Scientist: The starting design is a 72-residue minibinder against ATP synthase subunit delta.

Target: MMPLLNTITTPYAEAFLQVAENRNEVDEVVAQSKSLLELWGQSSEFSEAMASPVLEVETKKAVLEKIFSKEITPSFLNLLKLLADRKRIGYLDAVLERLLELYREQRNIALATVTSATSLNEDQQAEILKTVQSVAGTDNLELNLKVDPNLIGGFVVNVGSKVIDASLSSQVRRLGLALAKVS

Starting binder: VSRRRRSLRDLLDELEDDLDDDTPPQTLDEFFRRMRRRRRRARGRKLSPEVRRLHDALYEVLDAEAERYARQ

Structure prediction before any mutation:
């Protein structure tokens, strides 16, 4: 995270997390933040519209209302509208990522990023979670799932500075080294 | 539009999107043109139900705003 962007996003993230705490909505807001981040990443049309300097603020607010009025808490919708008023709705993804960082920090939750060649089903996710918990030495962790089609097969997990490489290419390479040692 | 064949419009839309990638829109007219082109291209893509719903809402508002702007 770039230091200058954190200067802009941290005040919004801190204030909104405090509002969510005061309203006993933290778990709901965290779940909604994750869903919104996914939508933001999956739709360049939406993110570009929000970031556009030529689209009027009232139009951006109308889009936000239309999409989210029944999907997120009223306080979350008010945050979105405030960001639009301040011409910072283009940073929405950064604000929400910062909010999730602060949330995990407050709860001592480790973040493990799992990169896989294809989407993981629930059983695969549960097994990976158990493995990562064992390696990280904590049950208190969250998986961030990513798909990279360039990965041949299997998965790679990053937890802090640690890497767990369970990819097919790594397993084939390790087998090749073991066979070379026998000769 | 067939999923397996691209029309001349599809090819031109693809070329215009490539040219637009390096420059942000400078006017509302340019912004609306780019968004309409994106909308046409998206019709040939598989979108999750959530993203499709998001796009429907987005374009409903943008279409109404474009119409209001054109009357000025």
């Amino acid at each position: 995270m770039m230091p200058l962007l954190n200067t802009i996003t941290t005040p919004y993230a801190e204030a909104f997390l405090q509002v969510a705490e005061n309203r006993n909505e933290v778990d709901e807001v965290v779940a909604q933040s994750k869903s919104l981040l996914e939508l933001w990443g999956q739709s360049s049309e939406f993110s570009e519209a929000m970031a556009s300097p030529v689209l009027e603020v009232e139009t951006k607010k109308a889009v936000l209302e239309k999409i989210f009025s029944k999907e997120i808490t009223p306080s979350f919708l008010n945050l979105l509208k405030l960001l639009a008023d301040r011409k910072r709705i283009g940073y929405l993804d950064a604000v929400l990522e910062r909010l999730l960082e602060l949330y995990r920090e407050q709860r001592n939750i480790a973040l493990a990023t799992v990169t896989s060649a294809t989407s993981l089903n629930e059983d695969q996710q549960a097994e990976i979670l158990k493995t990562v918990q064992s390696v990280a030495g904590t049950d208190n962790l969250e998986l961030n799932l990513k798909v990279d089609p360039n990965l041949i097969g299997g998965f790679v997990v990053n937890v802090g500075s640690k890497v767990i490489d369970a990819s097919l290419s790594s397993q084939v390479r390790r087998l090749g080294l073991a066979l070379a040692k026998v000769s | 539009v067939s999923r397996r064949r691209r029309s001349l419009r599809d090819l031109l839309d693809e070329l215009e999107d490539d040219l637009d990638d390096d420059t942000p829109p400078q006017t509302l007219d340019e912004f609306f043109r780019r968004m309409r082109r994106r909308r046409r291209r998206a019709r040939g893509r598989k979108l999750s139900p959530e993203v499709r719903r998001l796009h429907d809402a987005l374009y409903e508002v943008l279409d109404a705003e474009a119409e209001r702007y054109a009357r000025q």

How does it sit?

Colleague: All structures and binding effects here are computed estimates, untested by experiment. The binder's third helix lays L54, A57, L58 and V61 along a largely hydrophobic target surface that includes L39, F46, V63 and I67. Binder L28, F31 and L62 gather around the target loop carrying V54 and L55. At the edges, binder R38, R45 and E60 form salt bridges with target E48, E45 and K66, respectively.

Scientist: In the first round, is the A57G/L58R/V61L variant predicted to bind the target worse?

Colleague: Yes, far worse, with no reliable pose. All three positions sit against the target, L58 on its E45 and V63. Burying arginine is probably costly, and glycine may loosen the helix, but the effects cannot be separated.

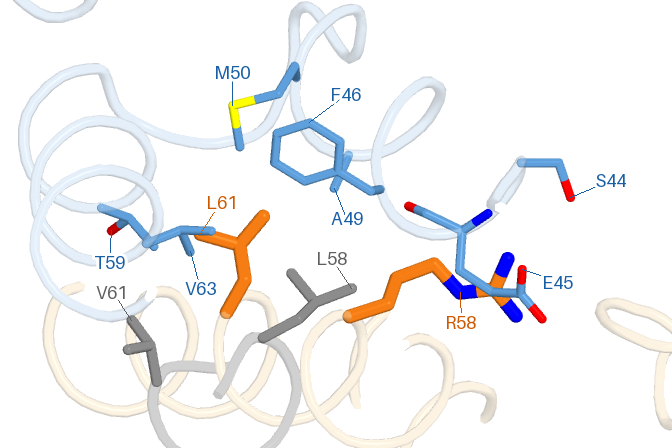
L58R and V61L overlaid on the earlier pose near target E45, F46 and V63, with old side chains gray, new ones orange and target residues blue. Here and below, any dashes link polar atoms that lie close in one sampled model; the discussion ignores those that don't recur across predictions.

Scientist: Describe how Q26W/A57Y/L58E/E60W is expected to bind compared with the running best.

Colleague: Much more weakly, and the model cannot place it with confidence. Glutamate at 58 would bring negative charge beside target E45, tyrosine may crowd target K66 and I67, and tryptophan at 60 cannot keep the salt bridge.

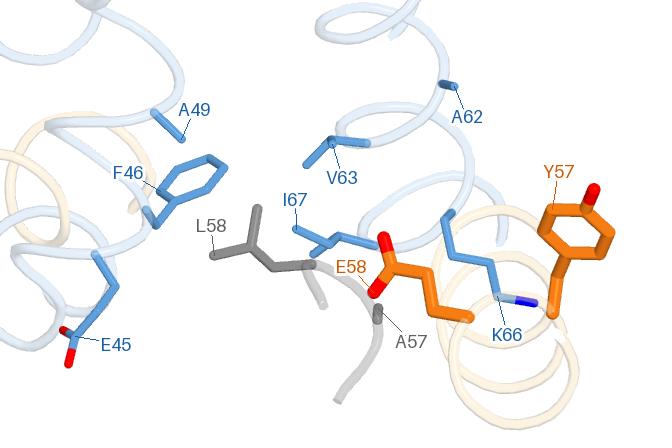
L58E and A57Y overlaid on the earlier pose near target E45, K66 and I67.

Scientist: True or false: V51I/L62N/E65Y is predicted to bind less tightly than the running best.

Colleague: True, by a wide margin, and its placement is uncertain. Binder V51 rested on target Q42, L62 on L55, and E65 on T59. Polar asparagine seems a poor partner for the target's leucine, though either larger residue could contribute.

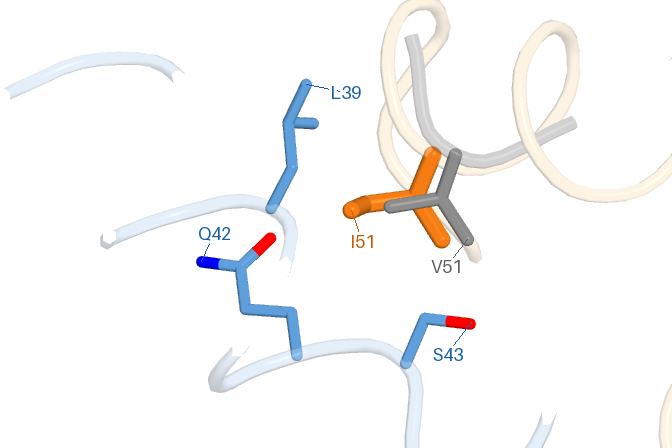
V51I beside target L39, Q42 and S43.

Scientist: Does T27L/L28R improve predicted recognition of the target?

Colleague: No, recognition worsens. Binder L28 covered target V54 and L55, whereas arginine only grazes V54, as does either residue at 27. The binder shifts, bringing its F32 onto target L55 and letting its E65 hydrogen-bond to T59. These gains apparently cannot replace the leucine.

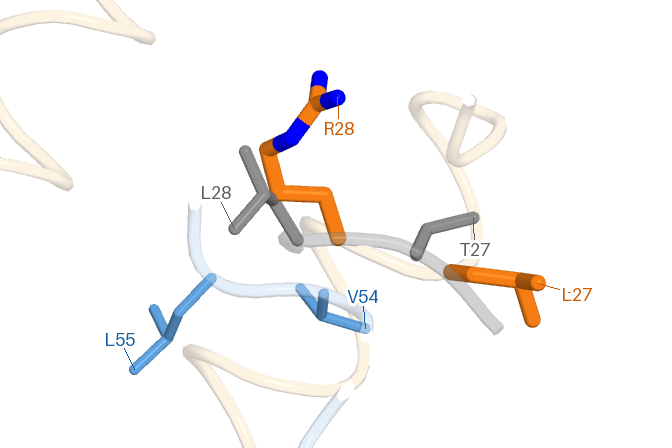
L28R and T27L beside target V54 and L55.

Scientist: Does R45K/R53Y weaken or strengthen the modelled grip?

Colleague: Neither, it is essentially unchanged, so the starting design stays. The new tyrosine lies against target I67 and hydrogen-bonds to its backbone. Meanwhile, position 45 loses its salt bridge to target E45, and binder M35 and R38 stop packing there. Gains and losses may cancel.

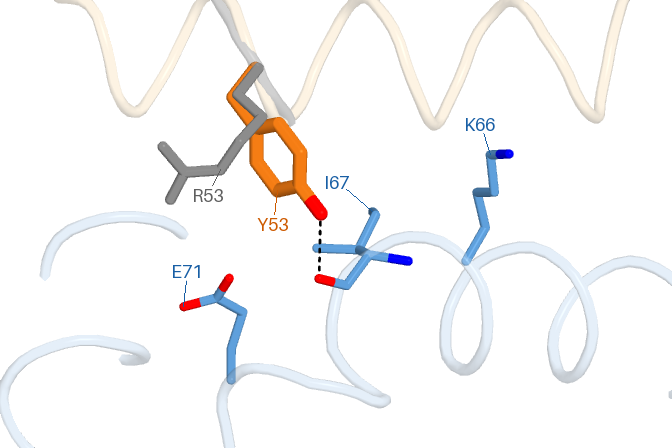
R53Y near target K66, I67 and E71.

Scientist: How would E50A/D56R change predicted engagement?

Colleague: It strengthens engagement and becomes the running best. The contacts do not explain why: position 50 still just brushes target L39, and 56 has no lasting partner. Shedding two negative charges might suit a site bearing target E45 and E48, and both new residues favor helices.

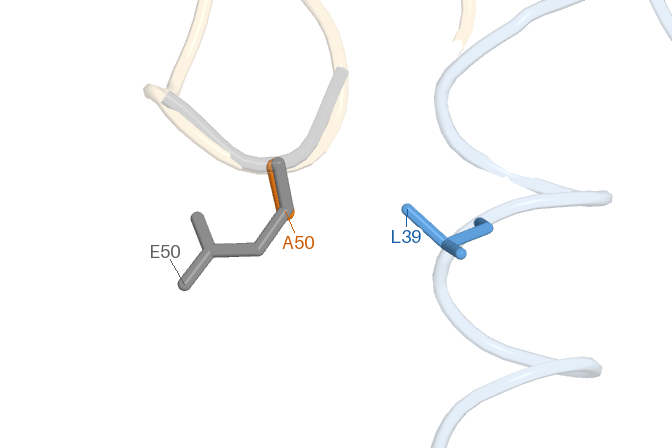
E50A beside target L39.

Scientist: Is V51L/V61L expected to bind worse than that new running best?

Colleague: Yes, much worse. Leucine at 51 reaches target L39 as well as Q42, and leucine at 61 keeps the valine's partners, target A62, V63 and K66. Neither loses a contact, so the cause is unclear; longer side chains may fit these sites less snugly.

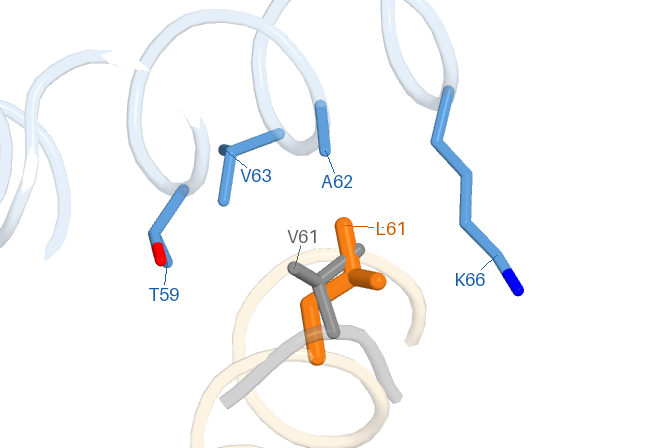
V61L among target T59, A62, V63 and K66.

Scientist: Describe the predicted binding of S48T/H55Y/Y59F/L62M against the running best.

Colleague: It is far weaker, with no dependable pose. Binder H55 hydrogen-bonded to target S43 and lay against E45, an arrangement the longer tyrosine may not reproduce. The leucine facing target L55 changes too, while positions 48 and 59 had only glancing contact.

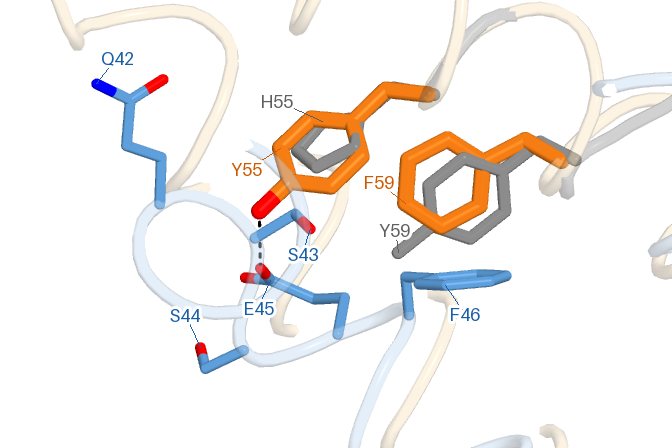
H55Y and Y59F near target S43, S44 and E45.

Scientist: True or false: L58I/E60K/E65P should bind less tightly in the model.

Colleague: True, much less, and no convincing pose emerges. Lysine at 60 would repel target K66 where glutamate attracted it. Proline probably disrupts the third helix, and isoleucine alters the shape presented to target V63.

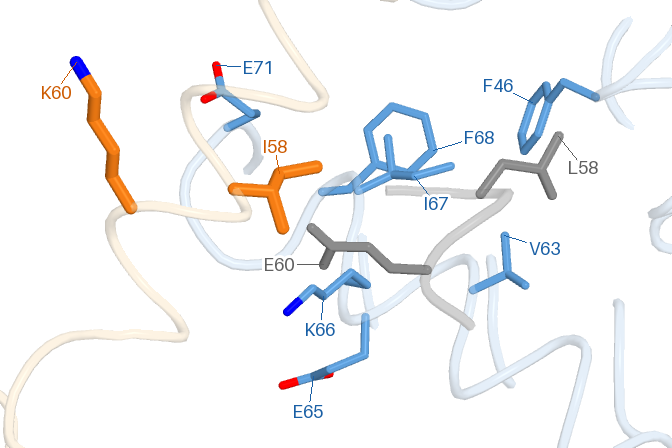
L58I and E60K overlaid on the earlier pose near target F46, V63 and K66.

Scientist: Does L12F/A42G/A50E/L62F confer better predicted recognition?

Colleague: No, recognition declines. Phenylalanine at 62 keeps target L55 and adds A49, but glycine at 42 loses a faint touch on target E45, and 12 stays off the interface. Restoring glutamate at 50 undoes part of the earlier improved pair, which may matter.

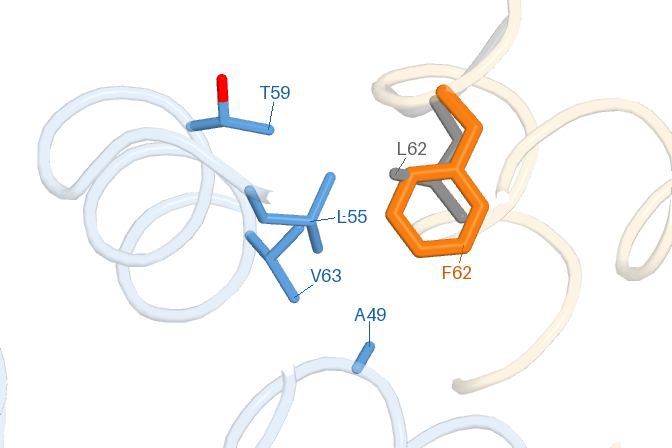
L62F near target A49, L55 and V63.

Scientist: Does P25E/T27V weaken or strengthen the computed grip?

Colleague: It weakens it greatly. Valine at 27 now packs against target V54, and binder R38 gains a hydrogen bond to target S44. However, position 25 loses its light contact with the target loop, and binder L28 leaves target L55. The proline may have helped hold the binder's loop in shape.

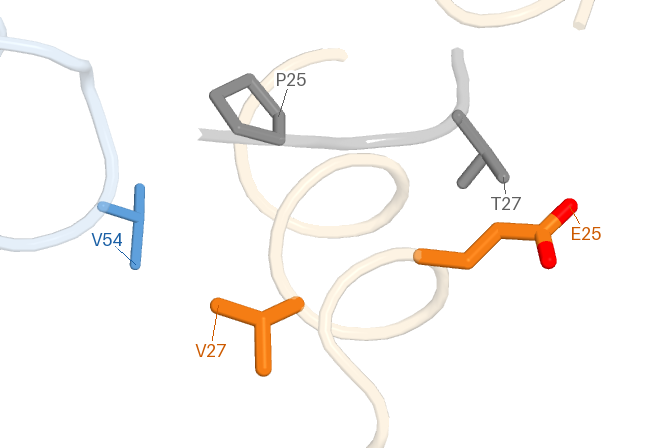
P25E and T27V near target V54, with the old binder overlaid on the new pose.

Scientist: How would A50G/E60W/Y69K change engagement in the model?

Colleague: It weakens engagement. Tryptophan at 60 rests on target K66 without the salt bridge, binder L28 slips off target L55, and glycine at 50 may destabilize the helix. New salt bridges from binder K69 and R68 to target E56 apparently do not compensate.

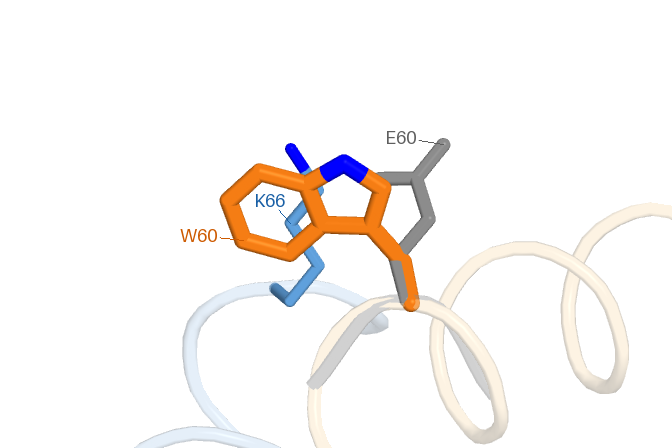
E60W beside target K66.

Scientist: Is Q26E/F31M/M35V/R38K predicted to bind worse?

Colleague: Yes, far worse. Binder F31 spanned target A49, S52, V54 and L55, whereas methionine reaches only the last two. Valine at 35 loses target E45, and binder L28 loses L55. Lysine at 38 keeps the bridge to target E48 and hydrogen-bonds to S44, and binder R34 and L58 gain contacts, so thinner packing around the loop is the likelier cause.

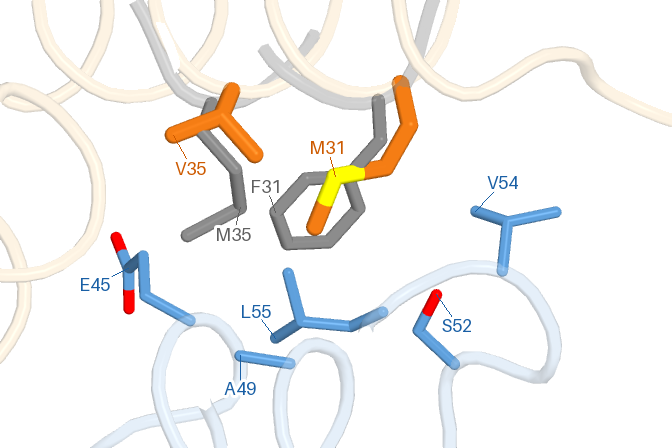
F31M and M35V near target E45, A49, V54 and L55.

Scientist: Describe how F31M/M35Y/L58I/E65L is expected to compare with the running best.

Colleague: It binds far more weakly, without a trustworthy pose. The ring over the target loop goes, and the residues facing target E45, V63 and T59 change shape. F31M and L58I each recur in a large loss, which suggests that being hydrophobic is not enough there, though neither appears alone.

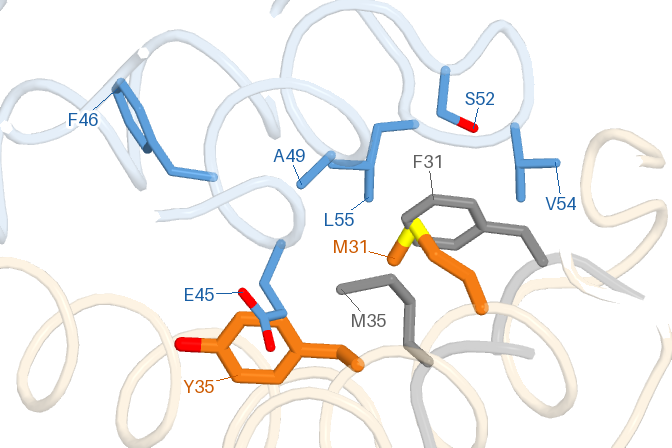
F31M and M35Y near target E45, F46, V54 and L55.

Scientist: True or false: L11R/T23I/Q26R/E65A is predicted to bind less tightly.

Colleague: False; it binds more tightly and becomes the running best. Alanine at 65 only brushes target T59, where glutamate packed. Position 26 still grazes target V54, and 11 and 23 have no steady partner. Contacts offer little explanation, but the added positive charge may suit the acidic site; in the starting design, binder E65 lay near target E56.

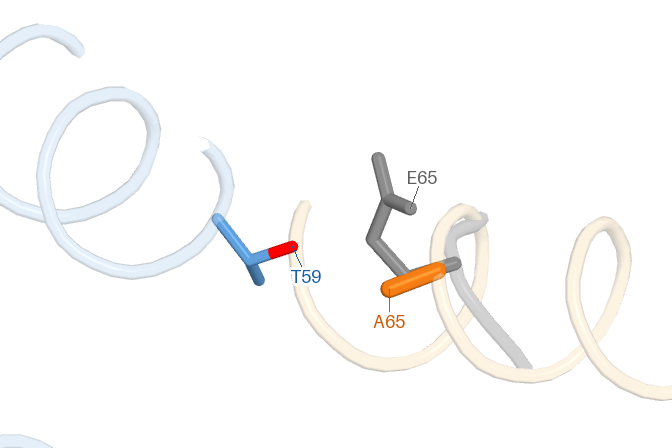
E65A beside target T59.

Scientist: Does E16L/D21A improve modelled recognition?

Colleague: No, it worsens. Both sit in the first helix, and neither new residue contacts the target. Losing binder D21 removes a like charge near target E48, and binder P24 gains contact with target P53, so the interface does not explain the decline. These acids may support the binder's own fold.

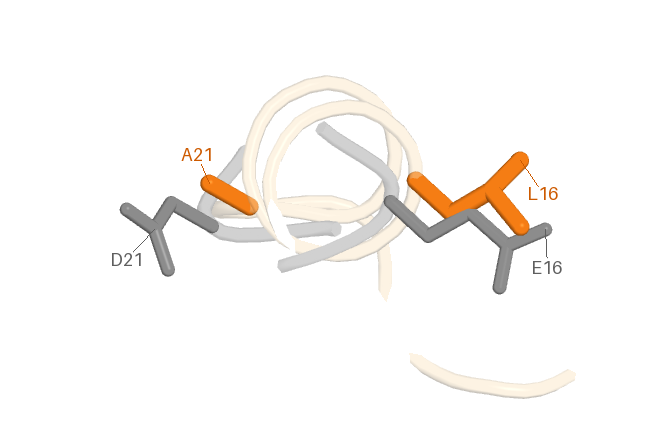
D21A and E16L, with no target residue close enough to be drawn.

Scientist: Does R38M/R45K/S48G weaken or strengthen the predicted grip?

Colleague: It strengthens it, making this the running best. Methionine at 38 lies across target S44, E45 and E48, while binder R34 takes over the salt bridge to E48. Position 45 loses its bridge to target E45, 48 no longer grazes target Q42, and binder L28 leaves V54. Gaining packing while keeping E48 paired plausibly helps, though no substitution is isolated.

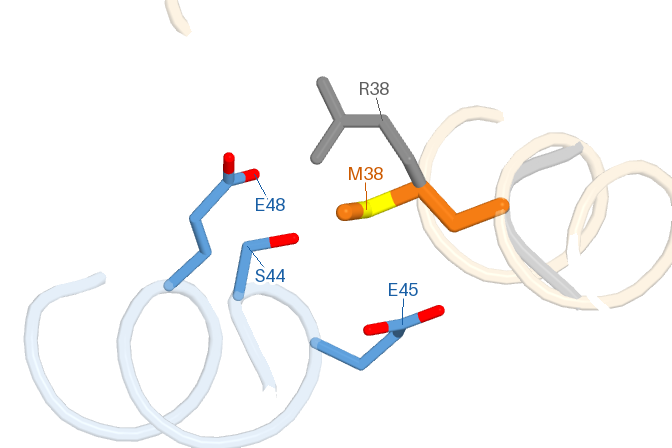
R38M beside target S44, E45 and E48.

Scientist: Which design is best overall?

Colleague: That one, combining E50A/D56R, L11R/T23I/Q26R/E65A and R38M/R45K/S48G. It is predicted to bind far better than the start, with a confidently modelled interface.

Final binder: VSRRRRSLRDRLDELEDDLDDDIPPRTLDEFFRRMRRMRRRARGKKLGPAVRRLHRALYEVLDAAAERYARQ

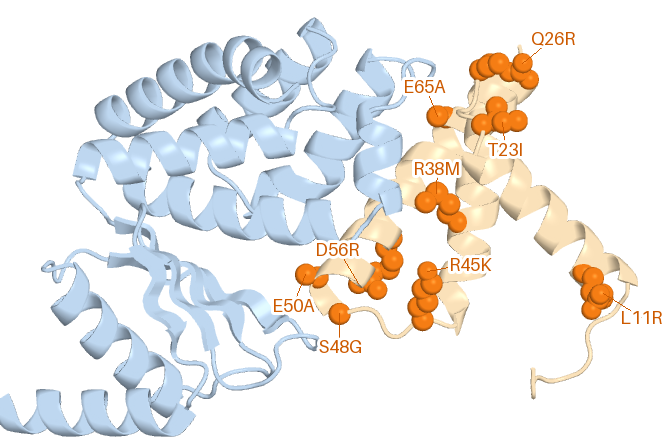
The whole final complex, with the target pale blue, the binder pale orange and side chains that differ from the start as orange spheres.

Scientist: What does this target want from a binder?

Colleague: The predictions favor a closely fitted hydrophobic core, though every round changes several residues, so individual preferences are inferences. On the binder's third helix, that means valine at 51 and 61, leucine at 54 and 58, and a small alanine at 57. The target's V54 and L55 loop suits an aromatic ring at binder 31, flanked by leucines at 28 and 62.

Around that core, the predictions favor methionines at 35 and 38 against target E45, histidine at 55 for target S43, arginine at 34 for target E48, and glutamate at 60 for target K66. Alanine at 50 and 65 and extra positive charge on the periphery accompany gains, although removing acids from the first helix does not.

They argue against charge at 28 or 58, glycine or proline within the third helix, replacing P25, and resizing core side chains, even when the swap looks conservative or adds a contact.